The target is a core-binding (CB) domain-containing protein from an unclassified Sphingomonas, and the sequence used here may represent just one domain of it. The site is a largely helical surface with some adjoining loops, where aliphatic and aromatic side chains mix with charged ones.

Target sequence: MQANAKGVAAGAGGRFELAFAAQFKGGASQPASALPPPDIRDMTPREMADYGFRLFGEGAIDIHTLHRFRRELIATAGTPAADIKMDFAAQARDRLAHLDEVFEPKSSTSYRSLRRLLDFARS

The binder is a 117-residue nanobody, numbered sequentially along its chain rather than by an antibody scheme.

Starting nanobody: QVQLQESGGGLVQAGGSLRLSCKASGIISSDFDTTWYRQAPGKERELVALIFSGGLSHTVDSVKGRFTISRDNVQNTVYLEMNNLKPEDTAVYYCNALQTEIGLVYWGQGTQVTVSS

A model of the two together, with the target as the first chain:
């Protein structure tokens, strides 16, 4: 067992424990009614992951939908792409079109989580 | 060098139990969210269970009451305890460690679980 892994992650993210605690505050945090909600049509993978975690803590989405919000960060971690704005609604619509082409049941977890993600595409 | 090493898979009869282990080296497991995924042949990889770095855990509805995720900080290991296994649980199981603040992601190589009827 090596004790140095924390040095790599912790050094780069000196607020790691504070950021984690802030993410778990989402369930009891003050609503953002005075600010416009984030628009998933124009977010980075990192912002999507943070927004999804807040929504999950508030009980607004289930864990399958949280995974959709975090998926692109997982794919782009450690690259500049994690901080480039993207249109996640367009991506979700493209994936749903593919699921329709292969006759994926609309009751499936894959289908329902993508449909749920699109609920956050209005501005 | 960071490694996530899965173990504990194998062949088991329906109704049986297995405990999967995801042993981390080169990182501290409790600094990461750890997720178990599984992938059956011809299917997309799917989430099974998640334990956050703060210790809060969640399992998906299809395995609720049968699977439990936990972390042992002394062993630097995350476990997936699988009970009352069914043939539909047959898959390769992968562990994934994610730290979202700076975007660190690690994967294990997977361990096969086969449930015979």
């Amino acid at each position: 067992m090596q004790a140095n892994a924390k040095g790599v992650a912790a050094g780069a993210g000196g607020r790691f424990e504070l950021a984690f605690a802030a993410q778990f505050k989402g369930g009891a945090s003050q609503p953002a009614s005075a600010l416009p909600p984030p628009d998933i049509r124009d977010m980075t993978p990192r912002e999507m992951a943070d927004y999804g975690f807040r929504l999950f803590g508030e009980g607004a989405i289930d864990i399958h939908t949280l995974h959709r919000f975090r998926r692109e960060l997982i794919a782009t971690a450690g690259t500049p792409a994690a901080d480039i704005k993207m249109d996640f609604a367009a991506q979700a619509r493209d994936r749903l079109a593919h699921l329709d082409e292969v006759f994926e049941p609309k009751s499936s977890t894959s289908y329902r989580s993508l449909r749920r993600l699109l609920d956050f595409a209005r501005s | 060098q960071v490694q996530l090493q899965e173990s504990g898979g194998g062949l088991v009869q329906a109704g049986g139990s297995l405990r999967l282990s995801c042993k981390a080296s080169g990182i501290i497991s409790s600094d990461f969210d750890t997720t178990w995924y599984r992938q059956a042949p011809g299917k997309e990889r799917e989430l099974v269970a998640l334990i956050f770095s703060g210790g809060l855990s969640h399992t998906v509805d299809s395995v609720k009451g049968r699977f439990t995720i936990s972390r042992d900080n002394v062993q630097n290991t995350v476990y997936l305890e699988m009970n009352n296994l069914k043939p539909e649980d047959t898959a390769v199981y992968y562990c994934n460690a994610l730290q979202t603040e700076i975007g660190l992601v690690y994967w294990g190589q997977g361990t096969q679980v086969t449930v015979s009827s």

All structures and binding effects described here are computed, so however reasonable they look, none has been measured. Each design makes replacements in the template, the best sequence so far, and is compared with it. The first template is the starting nanobody, which the modelling cannot place reliably on the target.

## Design 1: D33R and H58P

D33R reverses a charge in CDR1, and H58P puts proline in CDR2. Neither original residue has known contacts. The design is a poorer predicted binder, and its placement is also uncertain. Proline restricts the backbone, but the charge reversal could equally be responsible.

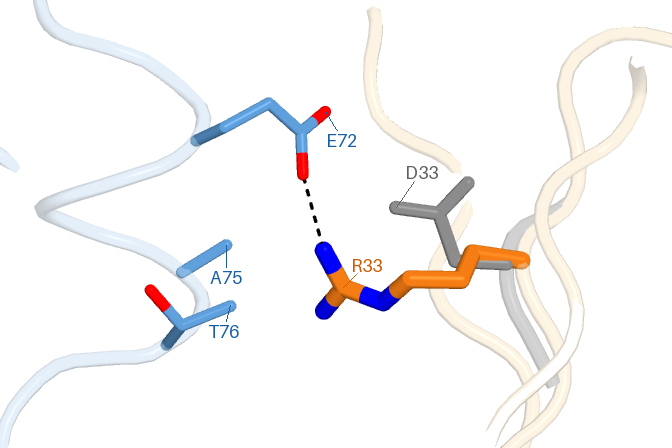
D33R near target E72, A75 and T76, with the old side chain gray, the new one orange and target residues blue. Here and below, any dashes link polar atoms that lie close in one sampled model; the text counts only contacts that most of the models share.

## Design 2: F32Y and F52V

F32Y adds a hydroxyl to a CDR1 ring, while F52V trades a CDR2 ring for a small branched side chain. What either phenylalanine touches is unknown. The pair gives a poorer predicted binder, with no dependable pose to show why.

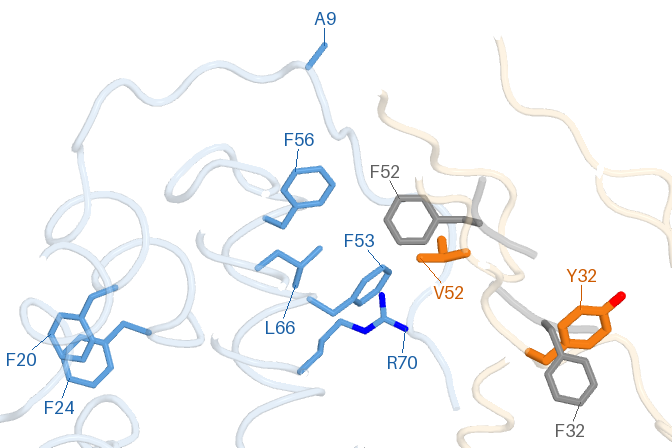
F52V and F32Y with target residues including F53, F56, L66 and R70.

## Design 3: T100I

In CDR3, T100I exchanges a polar threonine, whose partners are unknown, for a nonpolar isoleucine. The result is neither a better nor a poorer predicted binder. Extra hydrophobic surface alone does not settle the nanobody onto a site, and the template stays.

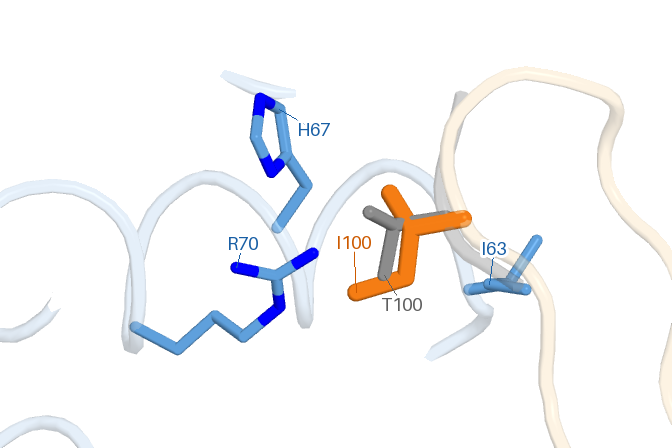
T100I with target I63, H67 and R70.

## Design 4: Q99L and L104Y

Q99L removes a polar amide from CDR3, and L104Y adds an aromatic ring to the same loop. Neither old residue has an assignable partner. This is a poorer predicted binder, and its position on the target is too uncertain to suggest a cause.

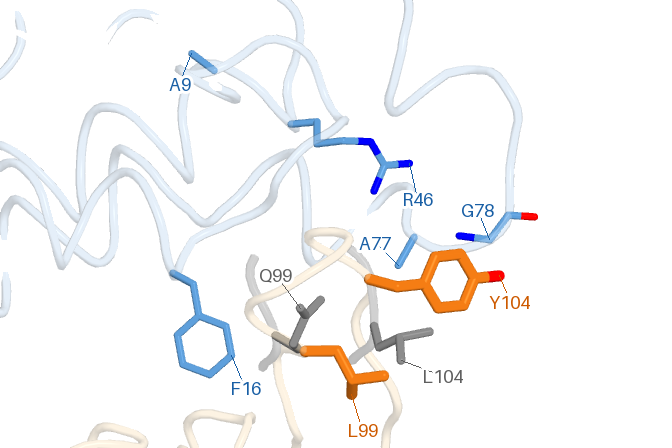
L104Y and Q99L with target A9, F16, R46, A77 and G78.

## Design 5: S53E and L98T

S53E brings a negative charge to CDR2, and L98T makes a CDR3 residue smaller and more polar. The original contacts are unresolved. A poorer predicted binder results, again without a trustworthy pose. Either the new charge or the lost hydrophobic surface might matter.

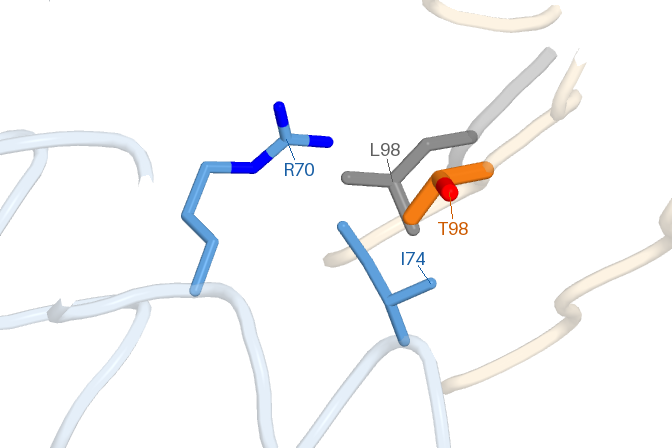
L98T with target R70 and I74.

## Design 6: S53D and I102Y

S53D tries a shorter acid in CDR2, alongside the larger, aromatic I102Y in CDR3. Neither starting residue can be mapped onto the target. The design is a poorer predicted binder and remains unplaced. Both acids at binder position 53 accompany a loss, but neither is tested alone.

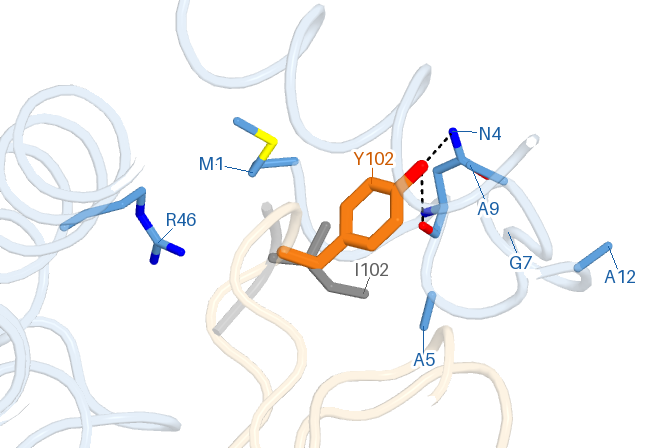
I102Y with target residues including N4, A5, A9 and R46.

## Design 7: F32I and S53Y

F32I takes a ring out of CDR1, and S53Y adds one to CDR2, both at positions with undefined contacts. Together they make a poorer predicted binder. No reliable interface emerges to explain the loss.

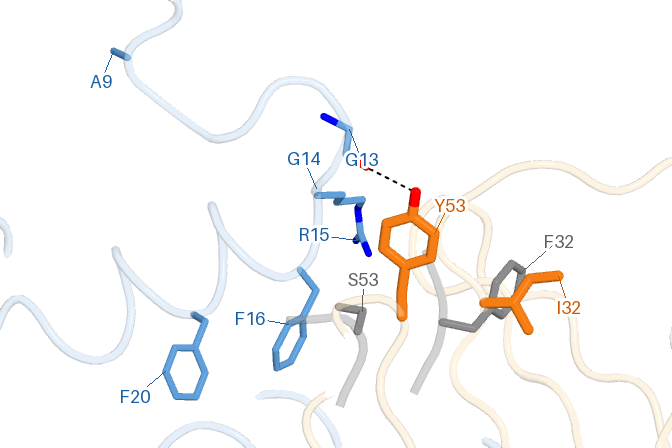
S53Y and F32I with target residues including R15, F16 and F20.

## Design 8: D33E

D33E keeps the negative charge of a CDR1 aspartate, whose partners are still unknown, and lengthens it by one carbon. This design is a poorer predicted binder than the template. Its pose is uncertain, but with charge unchanged, side-chain reach or local loop shape probably matters here.

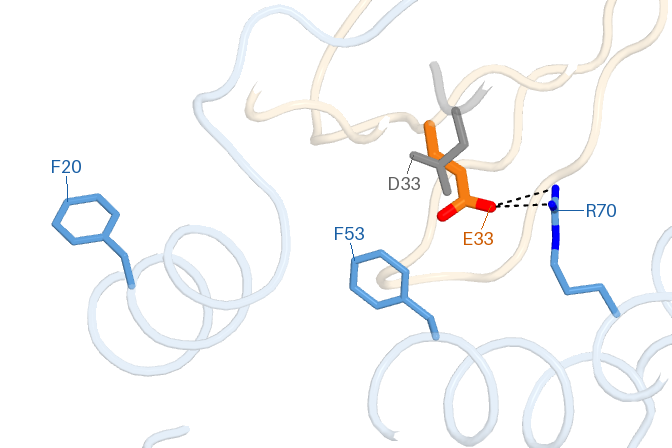
D33E with target F20, F53 and R70.

## Design 9: I28K and F52Y

I28K places a positive charge in CDR1, and F52Y adds a hydroxyl in CDR2. Both replace nonpolar residues with no established contacts. The outcome is a poorer predicted binder, with no credible placement to interpret. The starting nanobody remains the template.

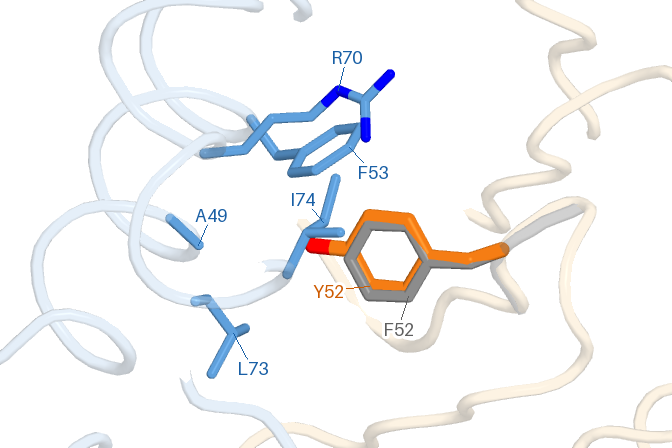
F52Y with target A49, F53, R70, L73 and I74.

## Design 10: V105A

V105A trims a CDR3 valine, likewise without known partners, to a single methyl group. The design is a better predicted binder and becomes the template.

The nanobody now has a pose that can be read, in which its A105 just grazes target I74 and A77. So light a contact is unlikely to supply much binding energy. More plausibly, the smaller side chain lets CDR3 settle against the target.

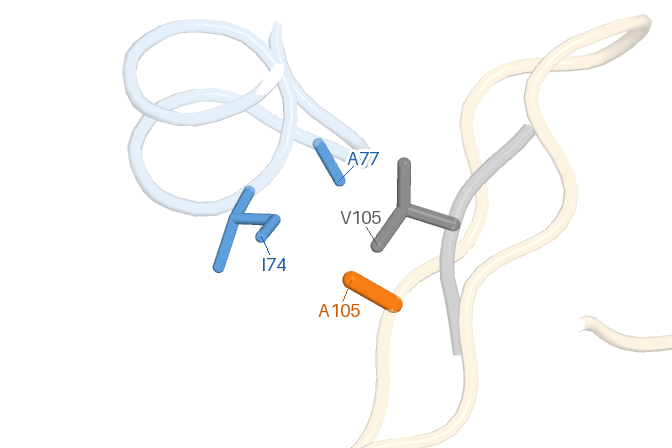
V105A with target I74 and A77.

## Design 11: L50R and E101H

L50R puts a positive charge in CDR2, where the leucine rests against target I63. E101H removes a CDR3 acid that brushes target R46. This is a far poorer predicted binder, and the defined pose disappears.

Arginine beside a nonpolar isoleucine would be costly to bury, and losing an acid near target R46 could also hurt. The two effects cannot be separated, and both replacements are dropped.

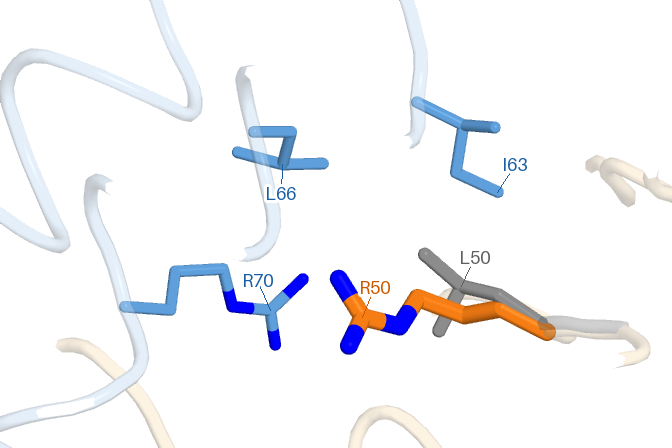
L50R with target I63, L66 and R70.

## Design 12: H58Y and G103A

H58Y enlarges a CDR2 ring that lies against target F56 and I63. G103A adds a methyl to a CDR3 glycine whose backbone hydrogen-bonds to the backbone of target G78. The pair yields a better predicted binder, and both are carried forward.

The new residues keep the same partners, although the pose shifts. Binder L47 loses its packing with target H67, and the backbone of binder I102 loses a hydrogen bond to target R46. The contacts therefore do not explain the gain. Tyrosine may cover the nonpolar patch better, or alanine may stiffen the loop, but neither can be credited alone.

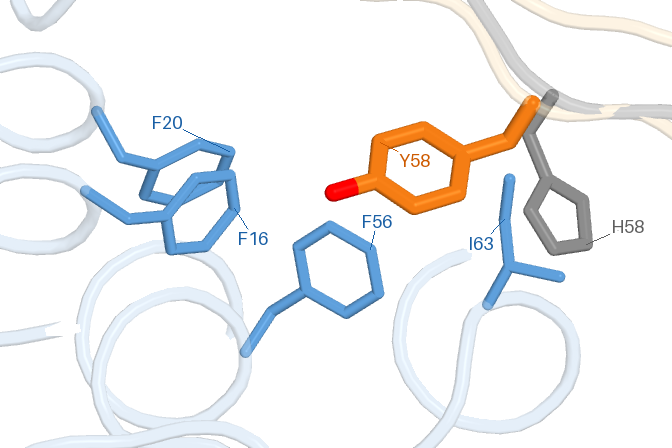
H58Y with target F16, F20, F56 and I63.

## Design 13: L50I and L56W

Both replacements lie in CDR2. L50I reshapes the leucine that meets target I63, and L56W enlarges one that meets target F16 and Q23. The design is a comparable predicted binder, so the template stays.

Binder I50 still packs against target I63, and binder W56 lies on target A3 and F16. Framework E44 of the binder gains a salt bridge with target R68. These contacts bring no net benefit, but they suggest that binder position 50 tolerates another aliphatic shape.

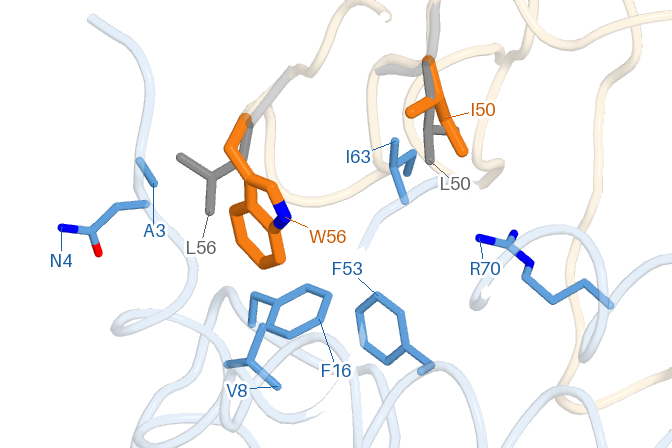
L56W and L50I with target residues including A3, F16 and I63.

## Design 14: T100I and I102A

T100I returns, now replacing a threonine that packs against target L73. Also in CDR3, I102A shortens an isoleucine that only skims target R46. The combination is a far better predicted binder and becomes the template.

Binder I100 keeps target L73 and also reaches target A49 and D50. Binder A102 still skims target R46, and binder L47 regains its packing with target H67. Isoleucine may fill the space between target helices more fully, while alanine sheds bulk that contributed little. T100I alone made no difference in design 3, so its value may depend on I102A or the earlier replacements. The gain here belongs to the pair.

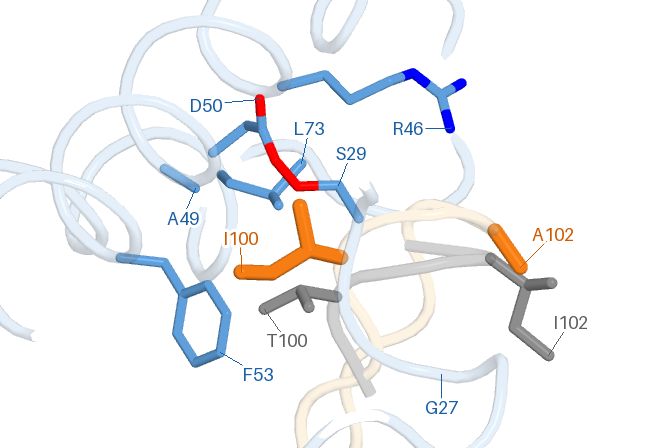
T100I and I102A with target residues including R46, A49, D50 and L73.

## Design 15: G54N and E101D

G54N adds an amide to a CDR2 glycine that has no persistent target contact. E101D shortens the CDR3 acid whose backbone hydrogen-bonds to target R46. As a predicted binder, this design is about level with the template, and it is not kept.

The pose shifts, binder N54 lightly touches target F16 and E17, and binder F52 and L56 gain packing with target F16. Binder D101 retains the backbone bond but brings its charge close to target D50. Repulsion between these acids may offset the added packing.

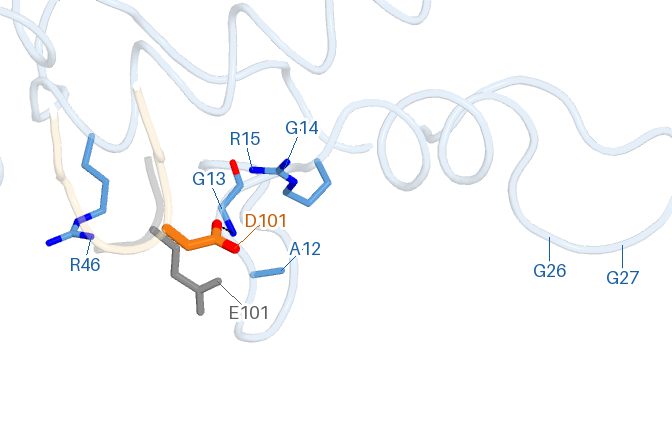
E101D with target residues including R15, G27 and R46.

## Design 16: S57G and Y58H

In CDR2, S57G removes a side chain with no lasting target contact. Y58H restores histidine in place of the tyrosine lying on target F56 and I63. The result is a similar predicted binder, and the template is unchanged.

In a shifted pose, binder G57 makes no steady contact, and binder H58 keeps target F56 but loses I63. Tyrosine thus seems dispensable in this setting, although the neighbouring glycine could be compensating.

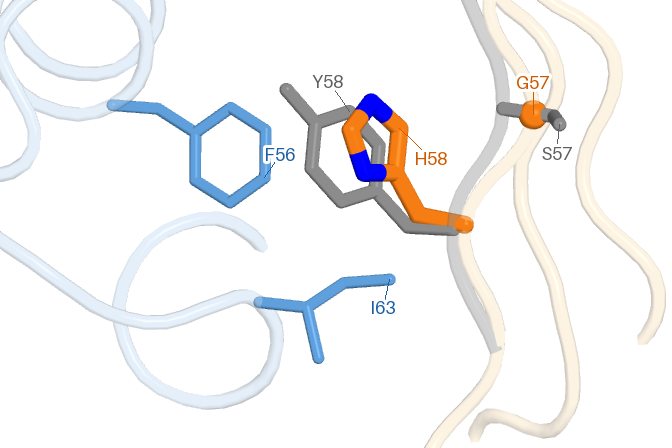
Y58H and S57G with target F56 and I63.

## Design 17: F32Y

F32Y, now on its own, adds a hydroxyl to a CDR1 phenylalanine that does not consistently touch the target. It makes a poorer predicted binder and is discarded.

The tyrosine finds no steady partner either, yet the pose moves. Direct contacts do not account for the loss. The phenylalanine may instead help to support the nanobody's own loops.

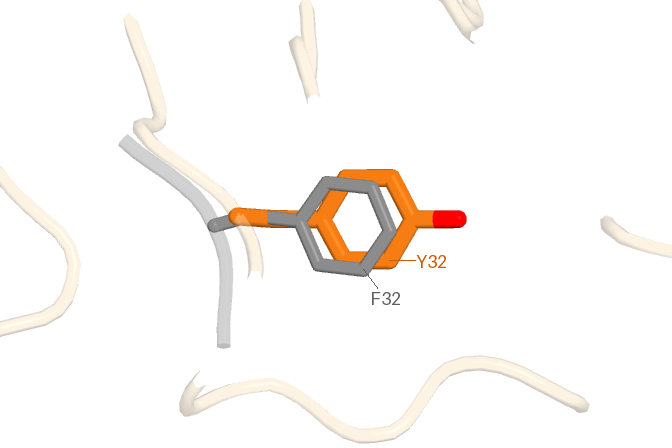
F32Y, with no target residue close enough to be drawn.

## Design 18: L98D

L98D substitutes a short acid for the CDR3 leucine that packs against target R70, L73 and I74. The design is a far poorer predicted binder, and it can no longer be placed reliably.

A nearby arginine might seem to invite an acid, but target L73 and I74 make this patch largely nonpolar. Aspartate probably forfeits the packing and is expensive to strip of water. The loss in design 5, which included L98T, is consistent with a need for hydrophobic bulk here.

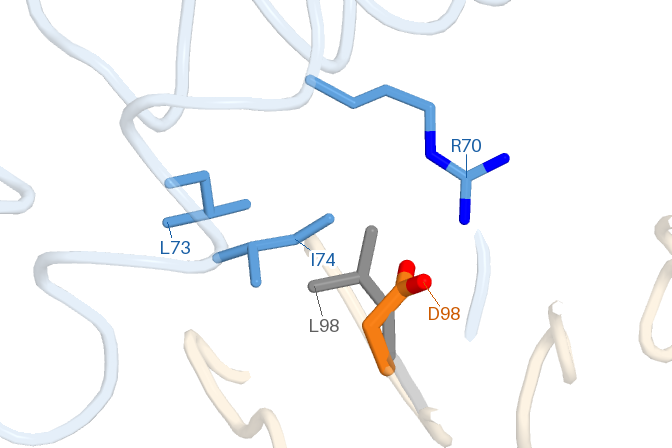
L98D with target R70, L73 and I74.

## What the predictions favor

The best sequence is design 14, which carries H58Y, T100I, I102A, G103A and V105A. It is a far better predicted binder than the starting nanobody, and its interface is modelled with confidence.

Final nanobody: QVQLQESGGGLVQAGGSLRLSCKASGIISSDFDTTWYRQAPGKERELVALIFSGGLSYTVDSVKGRFTISRDNVQNTVYLEMNNLKPEDTAVYYCNALQIEAALAYWGQGTQVTVSS

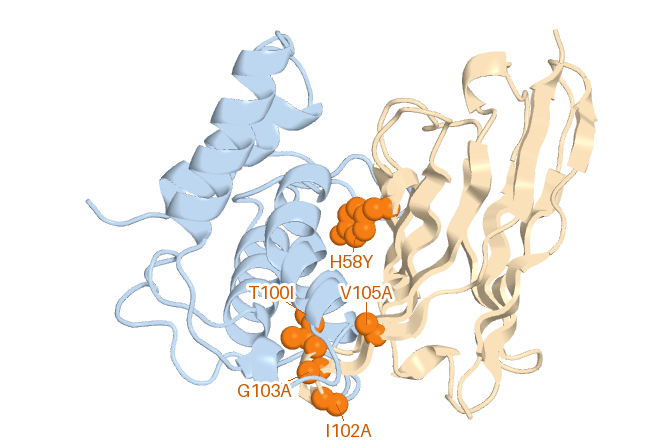
The final complex, with the target pale blue, the binder pale orange and side chains that differ from the start as orange spheres.

The predictions favor nonpolar side chains against the target's helices. In CDR3, binder L98 covers target R70, L73 and I74, while binder I100 meets target A49, D50 and L73. CDR2 supplies an aliphatic L50 against target I63, an aromatic F52 against target F53, F56 and L66, and a ring at position 58 against target F56 and I63. Binder L56 reaches target V8. The framework contributes too, with L47 on target I63 and H67, V60 on target H64, and W107 on target I74.

Polar contacts complete the modelled interface. Binder D33 forms a salt bridge with target R70, which may explain the earlier preference for aspartate over glutamate. Binder E44 pairs with target R95, and binder Y37 hydrogen-bonds to target H67. The backbones of binder E101 and A103 bond to target R46 and G78, respectively.

Small side chains are favored along the later part of CDR3, with alanine at binder positions 102, 103 and 105, though only V105A is tested alone. The clearest things to avoid are an acid at binder position 98, a longer acid at 33 and tyrosine at 32. Paired replacements also caution against charge at 50 and against altering F52 or S53.